Target, homing endonuclease LAGLIDADG domain-containing protein: MQSPTNYREIDLAYTMGLIAGESSFFITFSRDHRYAHDVYFCPKFSISMGQKEEEMLRNQCRLYGLGTVNPTVKGFSWVISSREECRELIELIDQYLEKNPSTEFLTAAKHDAYENWRSALEMLRPGRQLNADEVVKLAELREEINYLEAENTIPTEEIKEIVRAAESA

Starting minibinder: ETDEDRMERIYEAHREPLLKIMAKQIDEIIAHLEAAPPSEEVDELLEAAEDLYHQVMNDPSLPAYNLAKMHYKLVQRVEAYDNQ

Co-folded model of the target and the binder:
């Protein structure tokens, strides 16, 4: 388990406030015959802000060594999109909540998305192959996570068909 | 214009051939790690390599320069593993 370094408690508190107000948690999927059941799951975290916030976002990314800052149509986005770095973000959130247990960290809707996103990441541990039931469960968790995000997604019923076909091969 | 801004423009102008090269090199890294003795460290490196491969192939929102920096970091991690 890796912990971020080189940040102060006030930096973490600022970051947690930014996450509470501005973050999105979601999962993307793509079809790829190289992976078990021909589907690959990518967790994502993002904070998108306007053009004037570029340096603030780059400072957040640099402070923890997590993710990248990418241009968007309206500004910039701090994106964490690897399983390993998403787990590191969860550890930061856990550290903060452990020290601040009475804090209602996220809005109600964002809390549910985060908890489902977190649960999905727990299924995606290194060295584990997903079985068919787990792939279907991830697709169902995606429905509960991504309901506010439009992404290039494979419909859940199509994922179920892909899994069935791959097992018959 | 900073040096970083110039590199971002240059990499994005050559996105397609750069991503093809990166994908090929990540495939080679995956094959290399699959041949290594099983371990937690190898499993973590394989996951990182597979995530990056997928991002290179399937995420047009990631600028080519940012993907290249992520690729360089992966290469450094694999080299450190190989040299221990």
């Amino acid at each position: 388990m890796q912990s971020p370094t080189n940040y102060r408690e006030i930096d973490l508190a600022y970051t947690m406030g930014l996450i509470a107000g501005e973050s999105s948690f979601f999962i993307t999927f793509s079809r790829d015959h190289r992976y078990a059941h021909d589907v690959y799951f990518c967790p994502k975290f993002s904070i998108s802000m306007g053009q004037k916030e570029e340096e603030m976002l780059r400072n957040q990314c640099r402070l923890y060594g997590l993710g990248t800052v990418n241009p968007t149509v309206k500004g910039f986005s701090w994106v964490i999109s690897s399983r390993e770095e998403c787990r590191e973000l969860i550890e930061l959130i856990d550290q903060y909540l452990e020290k601040n247990p009475s804090t209602e960290f996220l809005t109600a809707a964002k809390h549910d998305a985060y908890e489902n996103w977190r649960s999905a990441l727990e299924m995606l541990r290194p060295g584990r192959q997903l079985n068919a039931d787990e792939v279907v469960k991830l697709a169902e968790l995606r429905e509960e996570i991504n309901y506010l995000e439009a992404e290039n997604t494979i419909p859940t019923e199509e994922i179920k068909e892909i899994v069935r076909a791959a097992e018959s091969a | 214009e900073t040096d970083e801004d110039r590199m971002e423009r240059i990499y994005e102008a050559h996105r397609e051939p750069l991503l093809k090269i990166m994908a090929k090199q990540i495939d080679e890294i995956i094959a290399h790690l699959e041949a290594a003795p099983p371990s937690e460290e190898v499993d973590e490196l394989l996951e990182a390599a597979e995530d990056l491969y997928h991002q290179v192939m399937n995420d047009p929102s990631l600028p080519a320069y940012n993907l290249a920096k992520m690729h360089y970091k992966l290469v450094q991690r694999v080299e450190a593993y190989d040299n221990q």

All structures and effects on binding are computed estimates, untested by experiment.

## Variant 1: D5H+Q55M

In the starting binder, the first reference, D5 (helix 1) had no stable contact, and Q55 (helix 2) hydrogen-bonded to target S81. The predicted change in binding was a large increase, and this variant became the reference. H5 hydrogen-bonded to target E54, and M55 lay against target S81 and S82. Removing an acid near E54, adding nonpolar packing, or both may have helped.

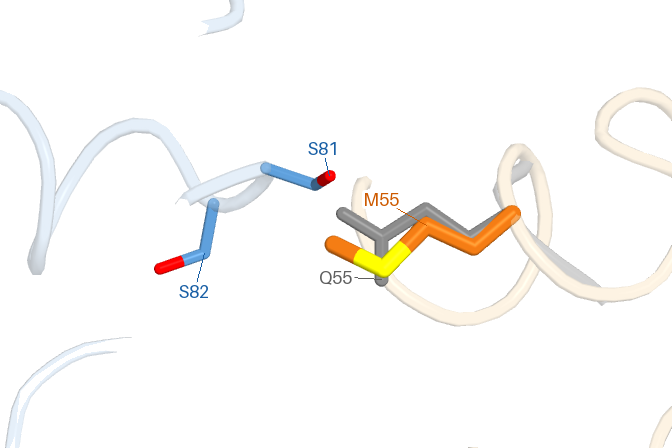
Q55M beside target S81 and S82, with the old side chain gray, the new one orange and target residues blue. The close-ups each come from a single predicted structure, whose polar contacts are dashed; only those that persist from model to model count as bonds in the text.

## Variant 2: D27H+E50G

D27 (helix 1) formed a salt bridge with target R34, and E50 (helix 2) rested against target Y35 and Y40. Predicted affinity increased relative to the reference, and both edits were kept. H27 lost the bridge, and G50 only grazed Y35. Binder E47 gained a salt bridge to target R83, but hydrogen bonds to target S30 and Y40 were lost, so the contacts did not readily explain the gain.

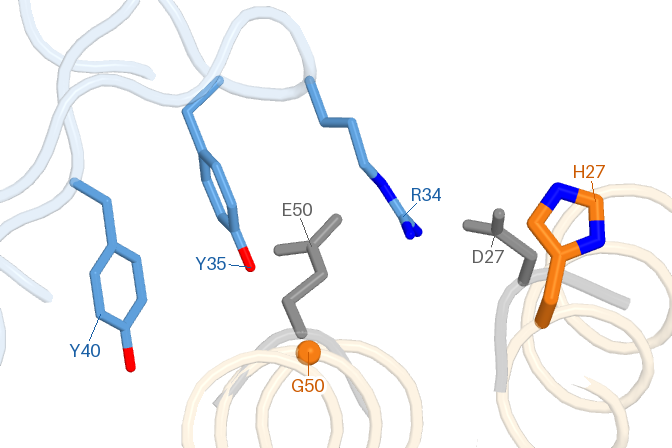
E50G and D27H with target R34, Y35 and Y40.

## Variant 3: H5K+E47D+L62T+N66F

H5 bonded to target E54, and E47 (helix 2) paired with target R83 and R87. Loop residue L62 made only marginal contacts, while N66 (helix 3) hydrogen-bonded to target V69 and N70. Modeled binding deteriorated sharply, and the edits were dropped. No reliable complex emerged. Shortening the acid or removing the amide could have broken polar contacts.

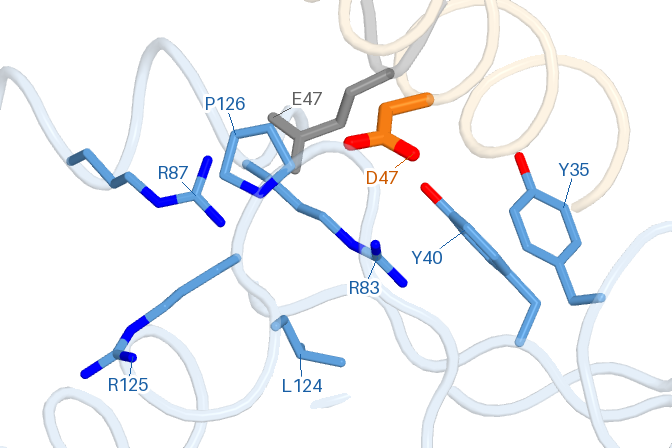
E47D among target residues including R83, R87 and P126.

## Variant 4: E8D+E44D+D51R+K73A

E8 (helix 1) paired with target R58, and K73 (helix 3) grazed target E85. In helix 2, E44 touched target P126, while D51 bonded to target Y40 and R83. Incorporating the edits was predicted to reduce affinity greatly, so the reference stood. The binder could not be placed with confidence. Repulsion between R51 and target R83 was a plausible cause, though not isolated.

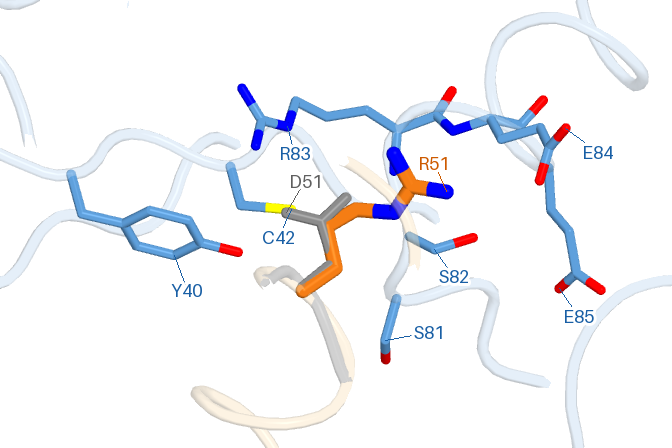
D51R overlaid on the reference pose, near target Y40, S82 and R83.

## Variant 5: A35S+D43Y

A35 (helix 1) had no stable contact, and D43 (helix 2) lay against target P126 and G127. Predicted binding showed no clear movement, and neither edit was kept. S35 stayed free and Y43 touched the same residues, suggesting that this contact did not require a charge.

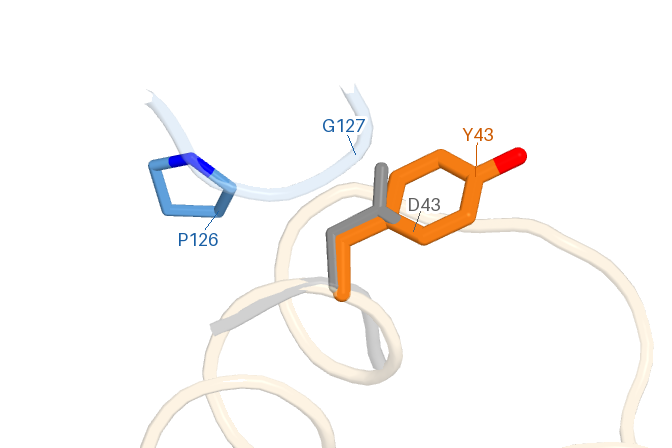
D43Y beside target P126 and G127.

## Variant 6: H5E+L62I

H5 hydrogen-bonded to target E54, and L62 lightly touched target T68, N70 and S81. The variant was predicted to be a far weaker binder than the reference and was discarded. Its placement was uncertain. An acid facing target E54 seemed a likelier cause than the conservative loop edit.

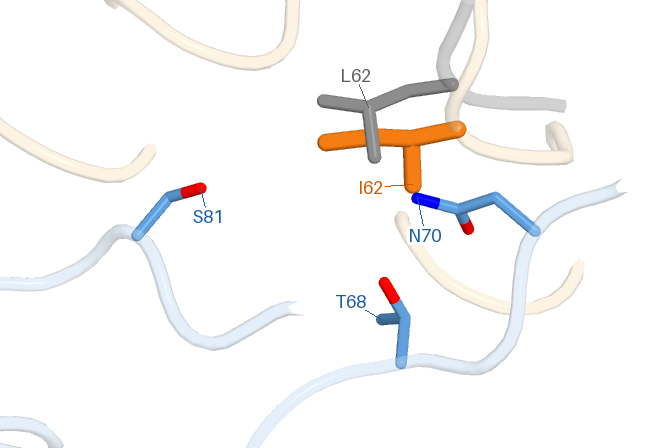
L62I with target T68, N70 and S81.

## Variant 7: H5F+D43E+A48E+Y53F

H5 bonded to target E54, and D43 touched target P126 and G127. In helix 2, A48 and Y53 grazed target E84 and R34, respectively. The computed change in binding was a large decrease, leaving the reference in place. No dependable pose was found. F5 could not preserve the histidine's hydrogen bond, and E48 may have repelled target E84.

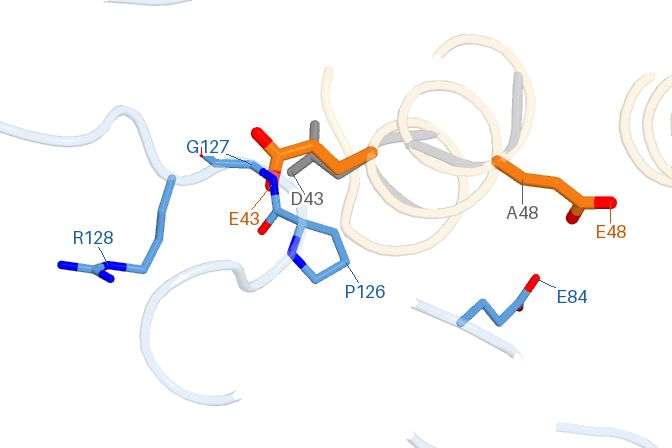
D43E and A48E overlaid on the reference pose, near target E84, P126, G127 and R128.

## Variant 8: A48G+M55A

A48 barely reached target E84, and M55 packed against target S81 and S82. With these edits, predicted affinity fell far below that of the reference, and both were dropped. New contacts could not be assigned. Truncating the methionine probably removed packing, and glycine may have loosened helix 2.

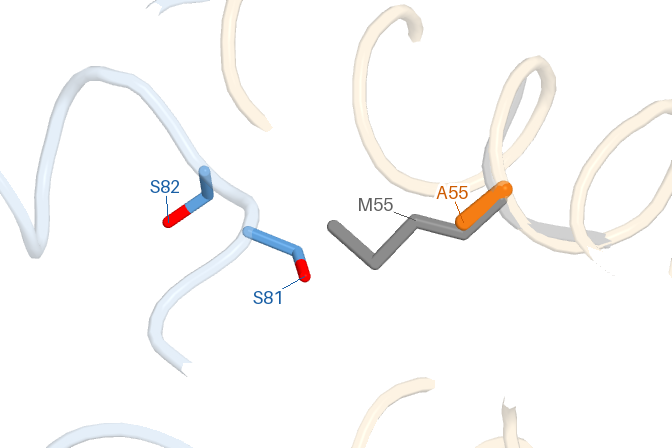
M55A overlaid on the reference pose, beside target S81 and S82.

## Variant 9: E8D+H27Y+D43F+D51A

E8 paired with target R58, H27 had no stable partner, D43 touched target P126 and G127, and D51 bonded to target Y40 and R83. Modeled binding deteriorated greatly, and no edit was retained. The bound arrangement was unresolved. As in variant 4, loss of the D51 carboxylate was a likely but unproven contributor.

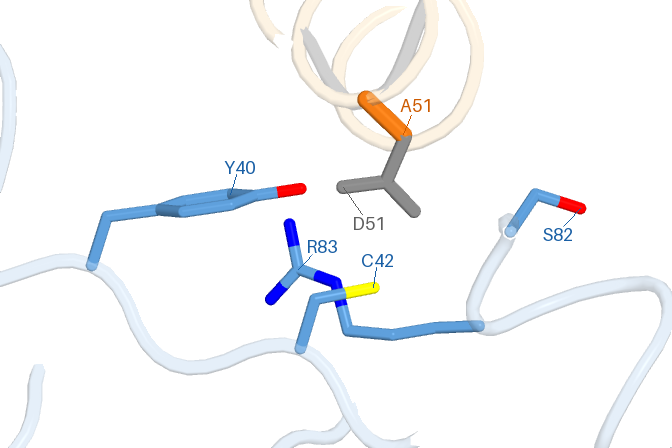
D51A overlaid on the reference pose, near target Y40, C42, S82 and R83.

## Variant 10: D3E+H27D+P63S+V75K

D3 and H27 (helix 1) and V75 (helix 3) lacked stable contacts, while loop residue P63 rested on target N70 and P71. Incorporating the edits was predicted to boost affinity, and this variant became the reference. D27 restored the salt bridge to target R34, and S63 formed a backbone hydrogen bond with N70. E3 and K75 stayed free. Either new bond may have helped, as may added contacts by binder H5, D51 and H54.

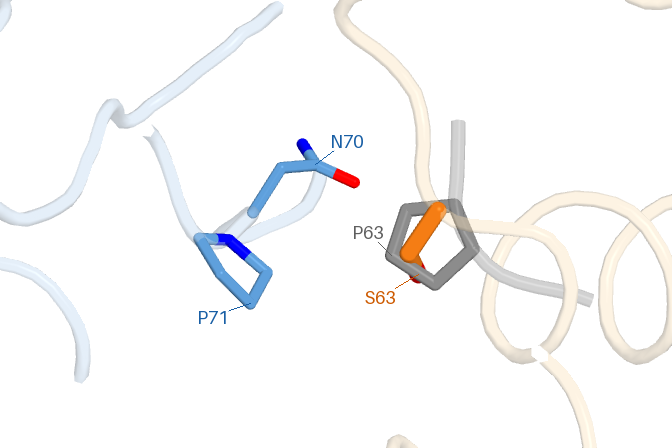
P63S beside target N70 and P71.

## Variant 11: E47R+D59G

E47 paired with target R87 and touched target R83 and P126, while loop residue D59 paired with target K44. Predicted binding moved steeply downward, and the reference was retained. No trustworthy pose remained. Both edits removed acids facing basic target residues, and R47 probably added repulsion.

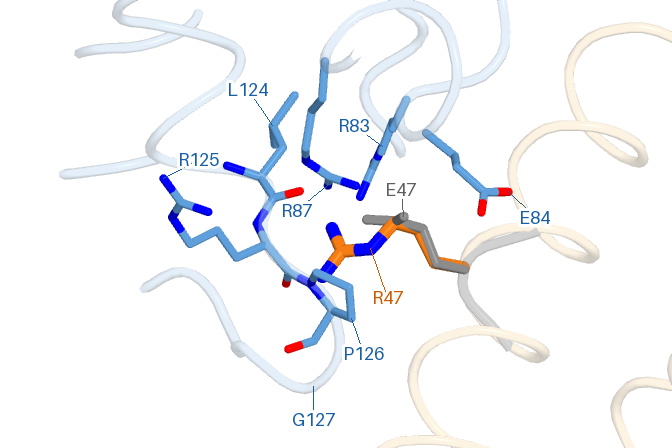
E47R overlaid on the reference pose, near target R83, R87 and P126.

## Variant 12: E8D+G50S+N58A+L62M

E8 engaged target R58 and P71, and G50 grazed target Y35 and Y40. N58 (helix 2) hydrogen-bonded to target S30, and L62 lay against target V79. The variant was predicted to bind about as well as the reference and was not adopted. S50 hydrogen-bonded to Y35 and M62 kept the V79 contact, but D8 lost the salt bridge to R58 and A58 the bond to S30. Gains and losses may have canceled.

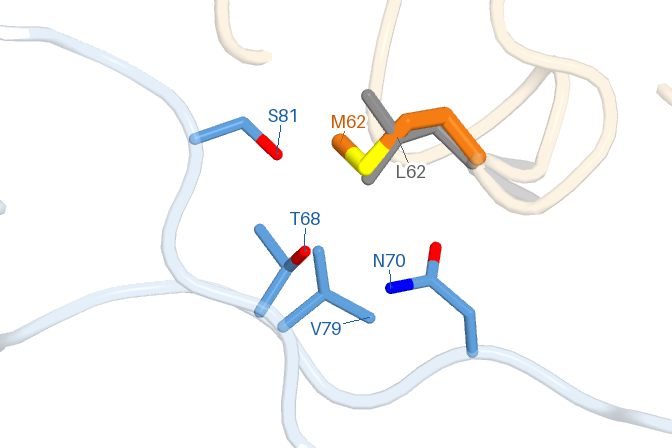
L62M with target T68, N70, V79 and S81.

## Variant 13: N58E+S61N

N58 hydrogen-bonded to target S30, and loop residue S61 to target K44. The computed change in binding was negligible, and the reference stood. E58 still touched S30, and N61 grazed target K44 and N70. Both hydrogen bonds were gone, suggesting that neither was essential.

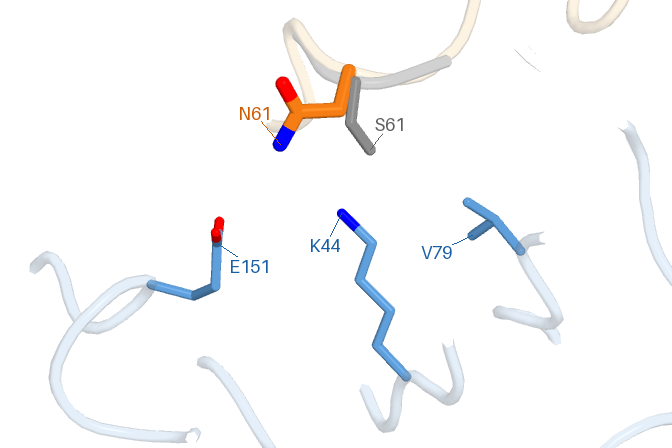
S61N with target K44, V79 and E151.

## Variant 14: E47R+R77D

E47 formed a salt bridge with target R87, and R77 (helix 3) with target E84. Predicted affinity decreased greatly relative to the reference, and the edits were discarded. The binder shifted, neither new residue held a contact, and binder D43 and E44 left target P126. Each reversal set like charges together in the original pose, which probably drove the shift.

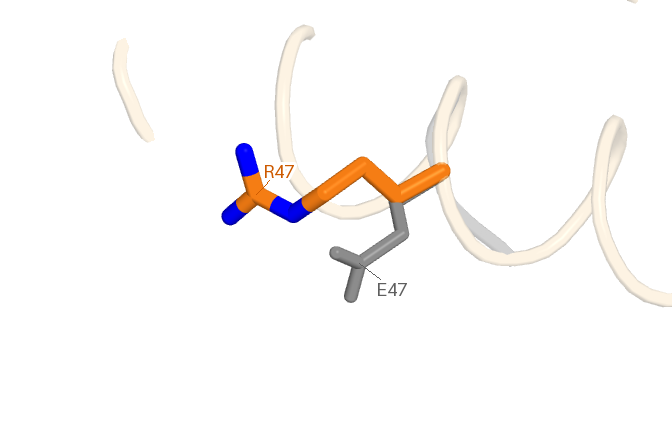
E47R with the reference binder overlaid on the variant's pose and no target residue near enough to draw.

## Variant 15: I10Y+L62I

I10 (helix 1) had no stable contact, and L62 rested on target V79. Modeled binding remained essentially unchanged, and neither edit was kept. Y10 stayed free, and I62 preserved the packing. This tolerance pointed to H5E as the cause of the loss in variant 6, although the reference had since changed.

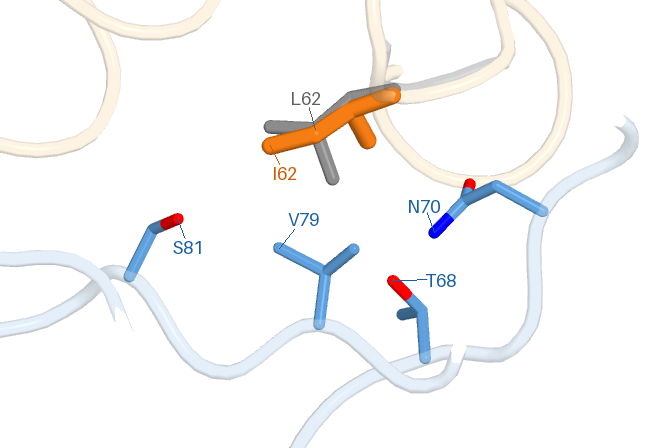
L62I with target T68, N70, V79 and S81.

## Final design and target preferences

Variant 10 ranked best, with predicted binding far above that of the start and a confidently modeled interface. Its net edits were D3E+D5H+E50G+Q55M+P63S+V75K.

Final sequence: ETEEHRMERIYEAHREPLLKIMAKQIDEIIAHLEAAPPSEEVDELLEAAGDLYHMVMNDPSLSAYNLAKMHYKLKQRVEAYDNQ

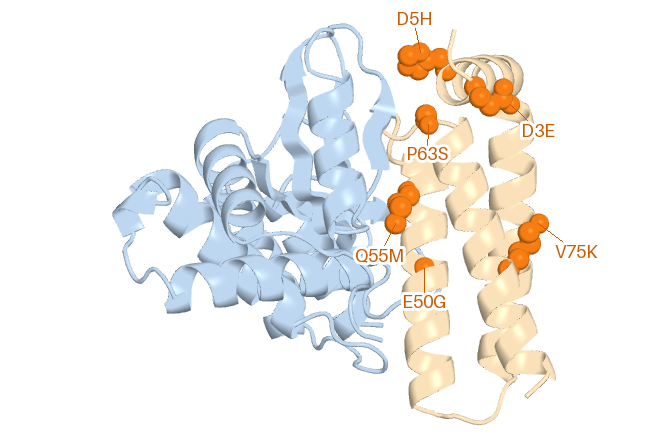
The final complex, with the target pale blue, the binder pale orange and side chains differing from the start as orange spheres.

The predictions favored a binder whose charges complemented the target's. Helix 2 carried the core, with the acids E47 and D51 facing target R87, R83 and Y40, and nonpolar M55 against target S81 and S82. Around it, the favored design placed a hydrogen-bonding histidine at position 5 by target E54, acids at 27 and 59 by target R34 and K44, an amide at 66 by target V69 and N70, and a base at 77 by target E84. Because edits always came in groups, these individual roles remain inferences.

Binder position 43 accepted tyrosine, 62 accepted isoleucine or methionine, 50 accommodated glycine or serine, and the hydrogen bonds from 58 and 61 appeared dispensable. The predictions disfavored variants that altered E47 or D51, replaced H5, or truncated M55 while placing glycine at 48, and they argued against setting like charges opposite one another across the interface.